The starting design was a 91-residue minibinder directed at a lysozyme inhibitor LprI-like N-terminal domain-containing protein from Alphaproteobacteria. Every structure and every effect on binding described here was predicted by computer, not measured.

Target sequence, possibly one domain of the protein: MGRAMNWSVILMLCGCVLLQDAPASGEDVWDVDCNNAQTQADMNQCAAEDYRKADAAMNAQWAETRAAMLAWDKATPPSDGNGAAKRLLASQRAWLAYRDAACDVEGYSVEGGSMQPLVISSCLAELTRRRTEELKSLVGLF

Starting binder: DELSEDEDKEIAERLGREYLSSLSPDELAYMSEGMALRLFVRLYRFLIRQEKDAARAAGRSTVTEEARERVREKAFRFARQALRDYQRQRQ

In silico complex, binder last:
């Protein structure tokens, strides 16, 4: 029953709502043309998108680097089960904690100001792009 | 390549020093010169990167001098706005 196709909770659905035709879905995202951002809020959102792109690129590189270290561990099994892939994971977790804390410090320098989100996001993006290059270089080591 | 970011940090720091010299003592009352410079450099590097990404997406190999000047002007304007917002919260 339940399906609610529009009856049970339909009323919320009918008169309201947004959820289904809200292709943009529930949480509003500011729709900004980042080639022509005009306000600080626009620039803050565009910096967040830049960080999301950098993070996605790092995750793609992570998958490649991890695969290389798993292959190394298969070819050269560690005697105690702690090989390259396990060490890589530990390093990535430590780096993530560092990245977030370091950029929180930088954002605190302008705490409460309208540019604080851009400072944090651009810091995150820069560190993440740098980490991506580091992860890439680890493929060549093994 | 022509859209490389290799020189952007140096350019941002030079422009940041010009930005600092344009500020009055009252504008620097609540934020050190080091913080103001760092804020400007972050803003400029973000803006020029956005411009270079747009050029790449359009298949262009360079950013025009006119676009670079618009980026500089935008960086000065927004950095000064951010500085004033910061100061108002310290009143």
């Amino acid at each position: 029953m339940g399906r609610a196709m529009n009856w049970s909770v339909i009323l919320m659905l009918c008169g309201c709502v947004l959820l289904q035709d809200a292709p943009a879905s529930g949480e509003d995202v500011w729709d900004v043309d980042c080639n022509n951002a005009q306000t600080q809020a626009d620039m803050n959102q565009c910096a967040a998108e830049d960080y999301r792109k950098a993070d996605a690129a790092m995750n793609a590189q992570w998958a490649e680097t991890r695969a290389a270290m798993l292959a190394w561990d298969k070819a050269t099994p560690p005697s105690d089960g702690n090989g390259a892939a396990k060490r890589l994971l530990a390093s990535q977790r430590a780096w993530l904690a560092y990245r977030d804390a370091a950029c929180d410090v930088e954002g605190y320098s302008v705490e409460g100001g309208s540019m604080q989100p851009l400072v944090i996001s651009s810091c995150l993006a820069e560190l993440t792009r740098r980490r991506t290059e580091e992860l890439k270089s680890l493929v060549g080591l093994f | 390549d022509e859209l490389s970011e290799d020189e952007d940090k140096e350019i941002a720091e030079r422009l940041g020093r010009e930005y600092l010299s344009s500020l009055s003592p009252d504008e620097l009352a609540y934020m050190s010169e080091g913080m103001a410079l760092r804020l400007f450099v972050r803003l400029y590097r973000f803006l020029i990167r956005q411009e270079k990404d747009a050029a790449r997406a359009a298949g262009r190999s360079t950013v025009t001098e006119e676009a670079r000047e618009r980026v500089r002007e935008k960086a000065f304007r927004f950095a000064r706005q951010a500085l004033r917002d910061y100061q108002r919260q310290r009143q």

The binder's second helix lay against the target's helices, meeting acidic Glu106 and Glu126 and a hydrophobic stretch that included Val110 and Leu118. Its third helix reached the target's loops around Gln38 and Gly112.

## Step 1: M31I and L43E

Binder Met31, in a loop, grazed target Val110, while Leu43 in the second helix rested on target Met115. With both swapped, predicted affinity was far lower. No reliable bound arrangement emerged. A carboxylate in such a greasy spot was probably costly, though the swaps were not tested separately.

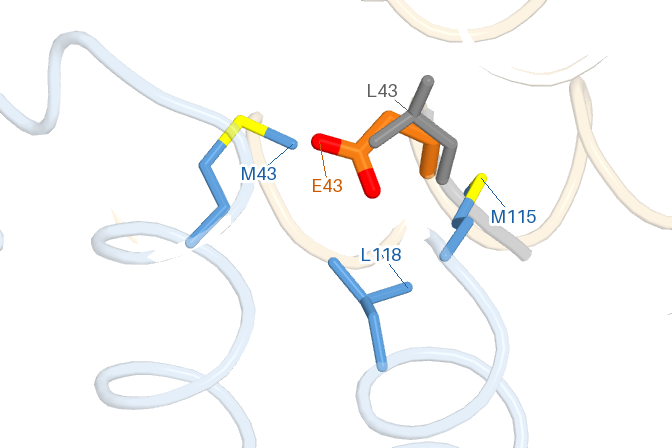
L43E, with the variant overlaid on the earlier design's pose near target Met43, Met115 and Leu118 (old side chain gray, new one orange, target residues blue). In every panel, a dashed line is a polar contact in that particular model; the text follows the consensus of the predictions, so the two can differ.

## Step 2: R42E and L43A

Binder Arg42, in the second helix, formed salt bridges with target Glu106 and Glu126, hydrogen-bonded to the Ser122 backbone and lay against Ser122 and Cys123. Its neighbor Leu43 covered target Met115. The variant came out far behind in the prediction and could not be placed with confidence. Glutamate would face like charges, and alanine would offer little hydrophobic surface, so either could have contributed.

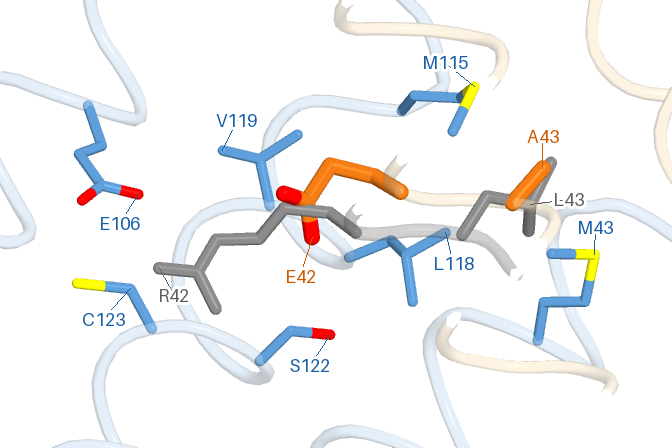
R42E and L43A among target Met43, Glu106, Met115, Leu118, Val119, Ser122 and Cys123.

## Step 3: R45N and L47M

Further along that helix, binder Arg45 paired with target Glu126, and Leu47 only brushed target Met43. These swaps were predicted to destabilize the complex. Met47 settled against target Met43, but Asn45 found no lasting partner, and binder Phe46 shifted from target Leu118 toward Met43. The added packing may not have repaid the lost salt bridge and this rearrangement.

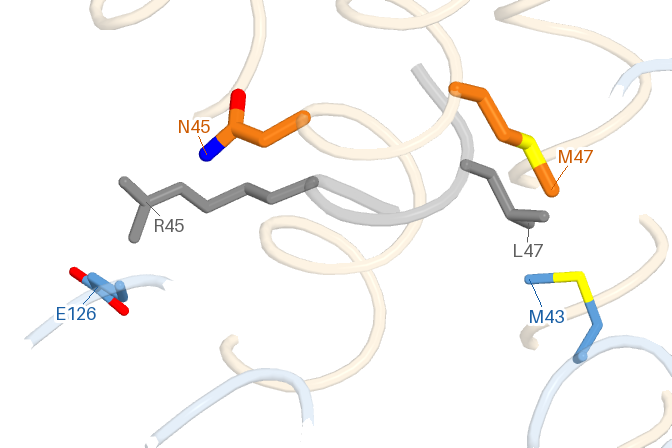
L47M and R45N beside target Met43 and Glu126.

## Step 4: R42D and F78L

Binder Arg42 bridged the target's Glu106 and Glu126, and Phe78 in the third helix spread across target Gln38, Thr39, Gln40 and Met43. Predicted affinity fell sharply, leaving no trustworthy pose. Aspartate plausibly repelled the glutamates, while leucine would cover less surface than the ring.

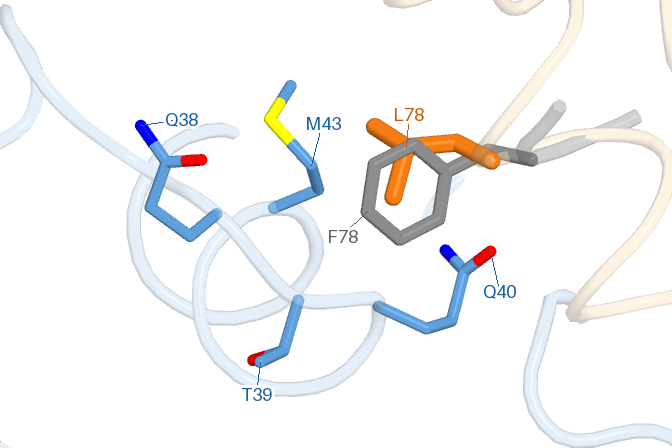
F78L next to target Gln38, Thr39, Gln40 and Met43.

## Step 5: F78I and Q89S

Binder Phe78 covered the target patch from Gln38 to Met43. Near the end of the same helix, Gln89 lay against target Gly112 and hydrogen-bonded to its backbone. The pair came out behind in the prediction. Ile78 kept only target Met43, and Ser89 hardly reached the glycine loop. Both side chains seemed too small to preserve the fit, although binder Arg77 gained hydrogen bonding to target Gln38.

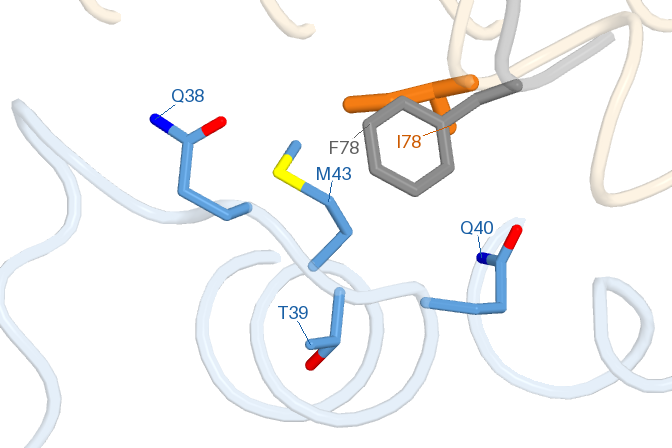
F78I facing target Gln38, Thr39, Gln40 and Met43.

## Step 6: L39V and A82L

Binder Leu39, in the second helix, touched target Val110 and Met115, and Ala82 met Met115 from the third helix. Predicted affinity was lower after these swaps. Val39 kept only Met115, while Leu82 contacted both Met115 and target Gln40. Binder Lys74 and Asp85 lost their hydrogen bonds to target Ala37 and Ser114, suggesting that the bulk at 82 nudged the third helix.

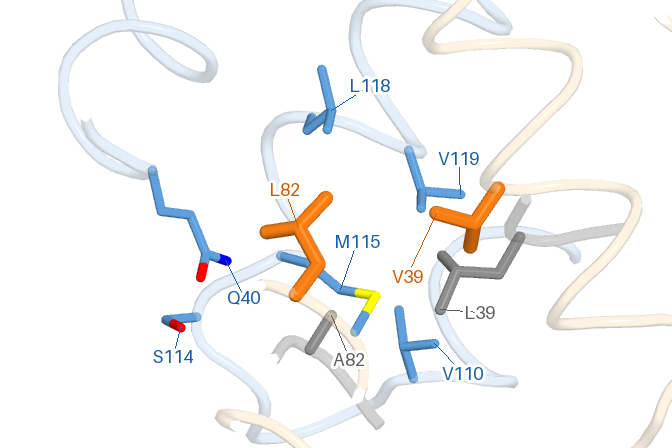
A82L and L39V with target Gln40, Val110, Ser114, Met115, Leu118 and Val119.

## Step 7: E51A and Q89K

Binder Glu51, in the second helix, had no persistent target contact, whereas Gln89 hydrogen-bonded to the backbone of target Gly112. This variant came out ahead in the prediction and became the current lead. Ala51 also stayed clear of the target, and Lys89 preserved the packing and hydrogen bond at Gly112. The contacts did not explain the gain, though a more positive binder might suit this rather acidic site.

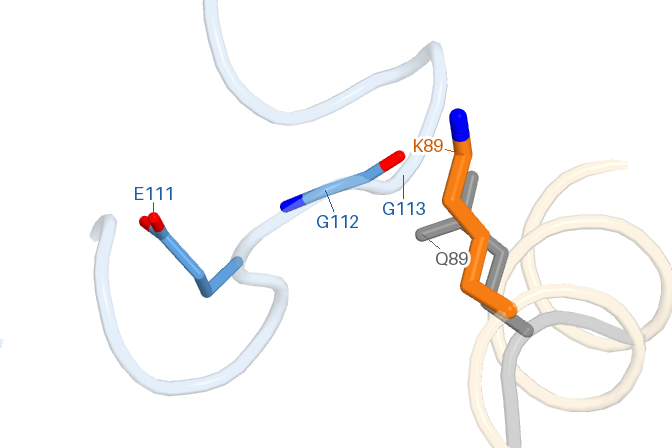
Q89K by target Glu111, Gly112 and Gly113.

## Step 8: R42A and F46Y

In the current lead, binder Arg42 paired with the target glutamates and lay along Val119, Ser122 and Cys123. Binder Phe46, a turn away, nestled against target Cys46, Ala47, Leu118 and Ser122. Swapping both was predicted to destabilize the complex severely, and the binder's position became uncertain. Alanine could supply neither charge nor reach, and tyrosine's hydroxyl may have fitted poorly in the largely nonpolar pocket.

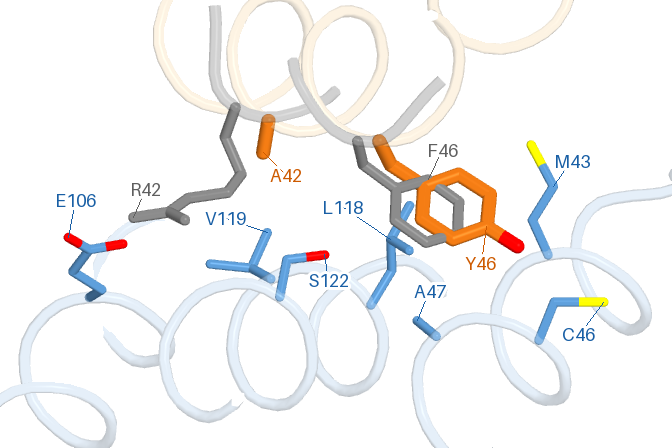
F46Y and R42A amid target Met43, Cys46, Ala47, Glu106, Leu118, Val119 and Ser122.

## Step 9: L39G and R42I

Binder Leu39 sat on target Val110 and Met115, a turn from Arg42 and its salt bridges. Predicted affinity was much lower. Gly39 scarcely met Met115, and Ile42 retained only target Val119. Hydrophobic packing apparently could not replace the charge pairing, though glycine may also have loosened the helix.

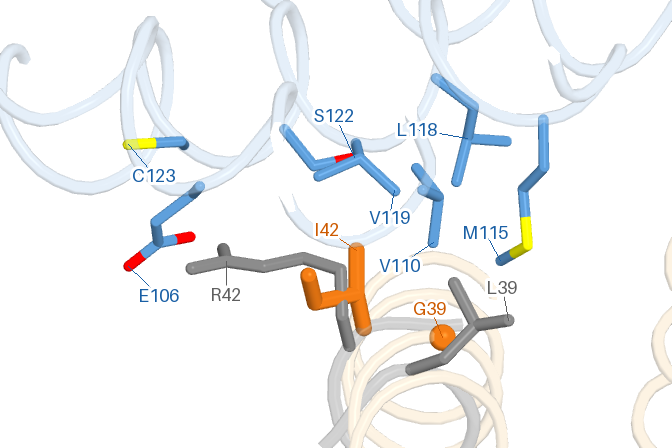
R42I and L39G near target Glu106, Val110, Met115, Leu118, Val119, Ser122 and Cys123.

## Step 10: R49K and Y86H

Binder Arg49, in the second helix, lay against target Arg129 despite their shared charge, and Tyr86 in the third leaned on target Val110. In the prediction, the variant fell behind the current lead. Lys49 gained a salt bridge to target Asp50 but remained close to Arg129, while His86 lost steady contact. Lost aromatic packing and lingering repulsion may have outweighed the new pairing.

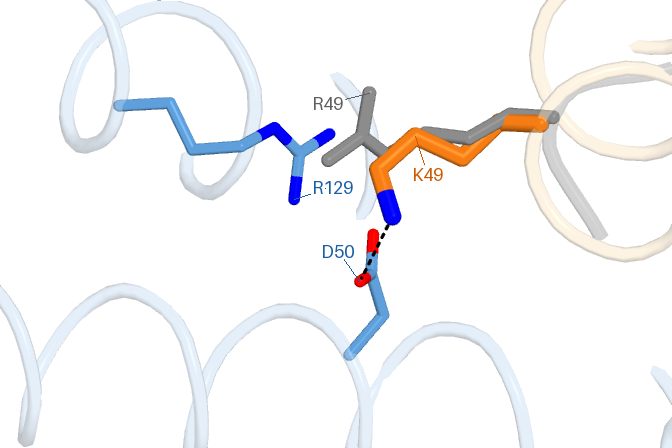
R49K with target Asp50 and Arg129.

## Step 11: L39V and R49H

Binder Leu39 contacted target Val110 and Met115, and Arg49 faced the like-charged target Arg129. Together the swaps were predicted to stabilize the complex, and both passed into the current lead. Val39 held on to Val110, while His49 lay against Arg129 and hydrogen-bonded to it. Binder Glu5, in the first helix, also gained a salt bridge to Arg129, although some contacts elsewhere lapsed. Relief of repulsion was a plausible cause. L39V had also appeared in step 6, with the opposite outcome, so its own contribution remained unclear.

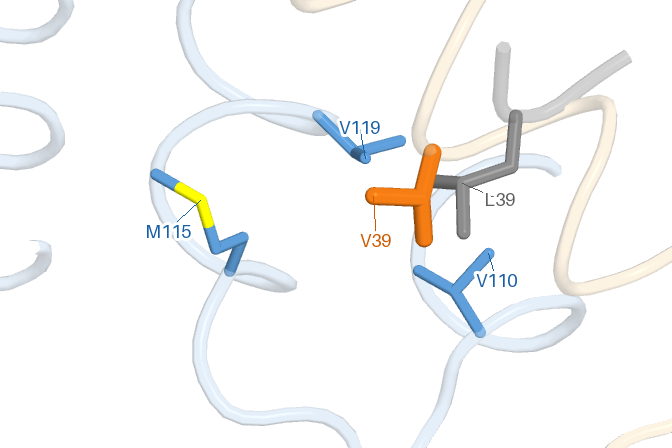
L39V beside target Val110, Met115 and Val119.

## Step 12: R45Q and D53A

Binder Arg45 paired with target Glu126 but sat near Arg130. Later in the helix, binder Asp53 paired with target Lys53 but sat near Asp50. Predicted affinity was essentially unchanged, and the swaps were not kept. Gln45 only skimmed target Ser122 and Glu126, and Ala53 had no lasting contact. Each swap removed a repulsion along with an attraction, which may have balanced out. New salt bridges from binder Lys9 to target Glu126 and binder Asp6 to target Arg130 perhaps compensated too.

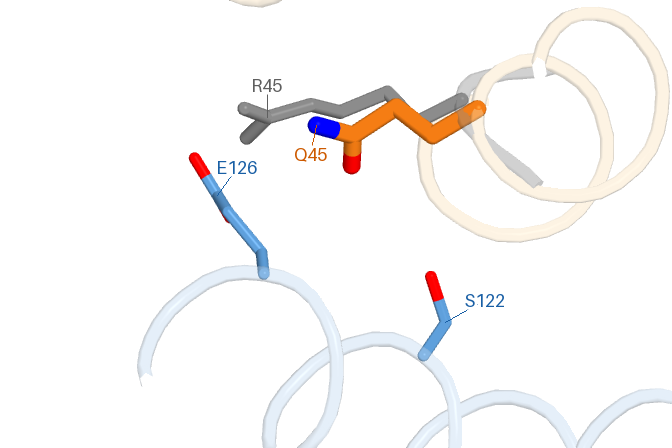
R45Q near target Ser122 and Glu126.

## Step 13: R45H and A51F

Binder Arg45 was paired with target Glu126, and Ala51 had no regular partner on the target. This combination came out far behind in the prediction. Neither new side chain engaged the target steadily, and binder Arg38 and Val39 slipped off target Val110. Losing the salt bridge seemed an incomplete explanation, given step 12, so the bulky Phe51 may have disturbed the binder itself.

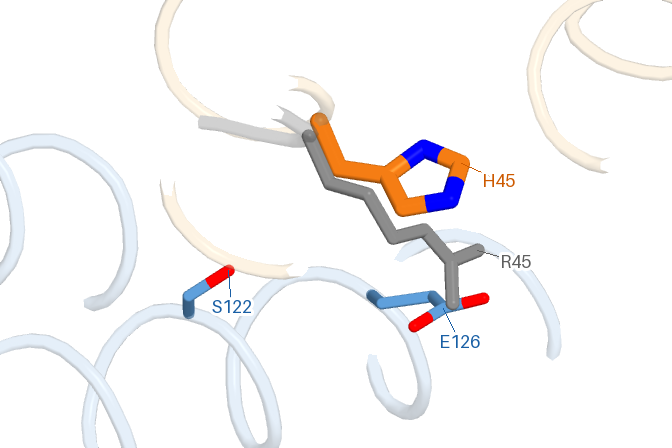
R45H alongside target Ser122 and Glu126.

## Step 14: E27D and F76T

Neither binder Glu27, in a loop, nor Phe76, in the third helix, touched the target consistently. Predicted affinity was higher, making this variant the current lead. The new residues also stayed off the target, but binder Asp6 gained a salt bridge to target Arg130, while Glu5 stopped packing against Arg129. Any benefit was presumably indirect, and the contacts did not show which swap supplied it.

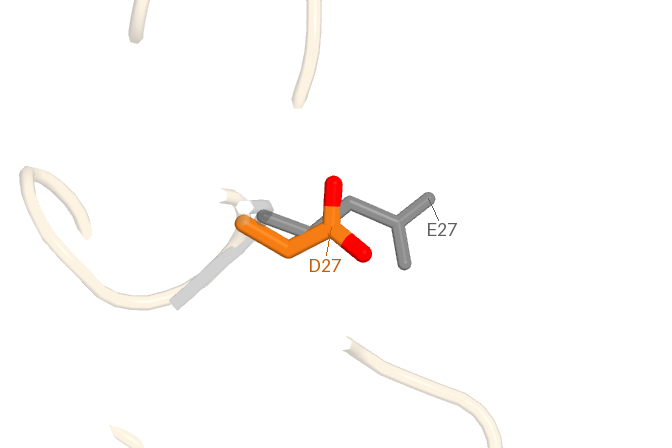
E27D, with no target residue close enough to be drawn.

## Step 15: D6E and F78N

Binder Asp6, in the first helix, paired with target Arg130, and Phe78 covered target Gln38, Thr39, Gln40 and Met43. The prediction pointed to a strongly destabilized complex. Glu6 lost the pairing despite keeping the charge, and Asn78 made only glancing contact with Gln38 and Met43. As with leucine and isoleucine, a smaller side chain probably could not stand in for the ring, though Glu6 may have shared the cost.

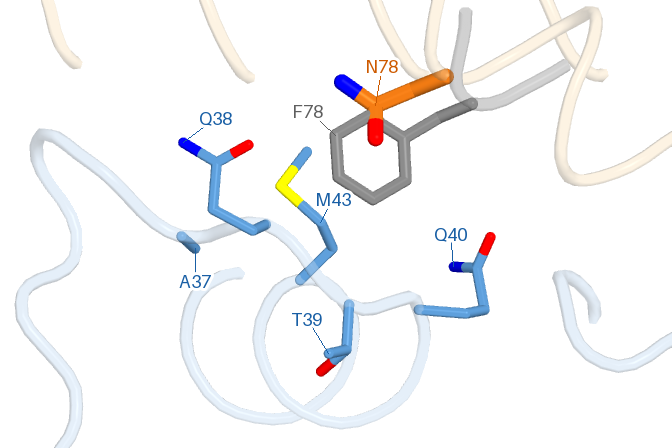
F78N against target Ala37, Gln38, Thr39, Gln40 and Met43.

## Step 16: R42Q and A82H

Binder Arg42 bridged target Glu106 and Glu126, while Ala82 lightly touched target Gln40, Ser114 and Met115. The variant finished far behind in the prediction. Gln42 kept only target Val119, His82 added no firm contact, and the first helix lost its salt bridges to target Arg129 and Arg130. A neutral amide was likely a poor substitute for arginine at this acidic spot.

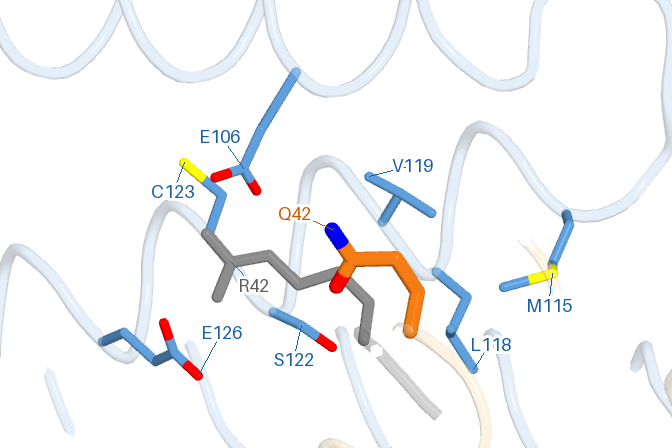
R42Q among target Glu106, Met115, Leu118, Val119, Ser122, Cys123 and Glu126.

## The final design

The best design overall came from step 14 and carried E27D, L39V, R49H, E51A, F76T and Q89K. Its predicted affinity was far higher than that of the start, and its interface was modelled with confidence.

Final binder: DELSEDEDKEIAERLGREYLSSLSPDDLAYMSEGMALRVFVRLYRFLIHQAKDAARAAGRSTVTEEARERVREKATRFARQALRDYQRKRQ

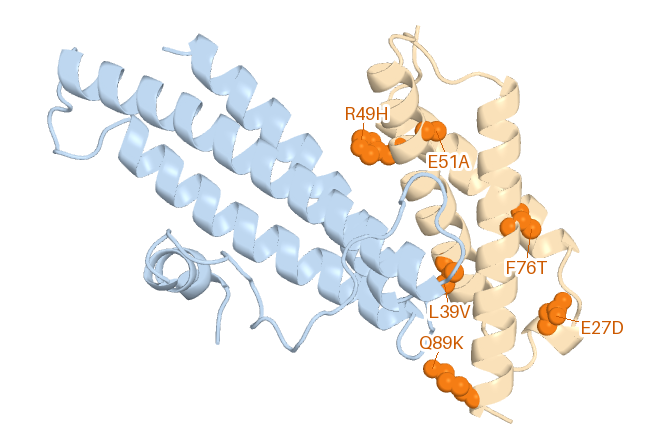
The whole final complex, with the target pale blue, the binder pale orange and side chains that differ from the start as orange spheres.

## What this target wants

The predictions favored a long, positive side chain at binder position 42, reaching target Glu106 and Glu126, and a broad aromatic ring at 78, covering target Gln38, Thr39, Gln40 and Met43. Every variant that replaced either fell behind, though always with a second swap present.

Around these, the favored design kept hydrophobic residues at binder positions 39, 43 and 46, facing target Val110, Met115 and Leu118. Binder Arg38 and Arg45 added pairing with the glutamates, although Arg45 could be given up alongside Asp53 at little predicted cost. The target's basic edge, Arg129 and Arg130, was best matched by binder Glu5, Asp6 and His49. Toward the target's glycine loop, the favored design had tyrosine at binder position 86 and a long hydrogen-bond donor at 89, though that donor made no steady contact in the final model.

Within the limits of paired swaps, the predictions argued against acidic or neutral residues at binder position 42, charge or a tiny side chain at 43, glycine at 39, smaller residues at 78, and added bulk at 51 or 82.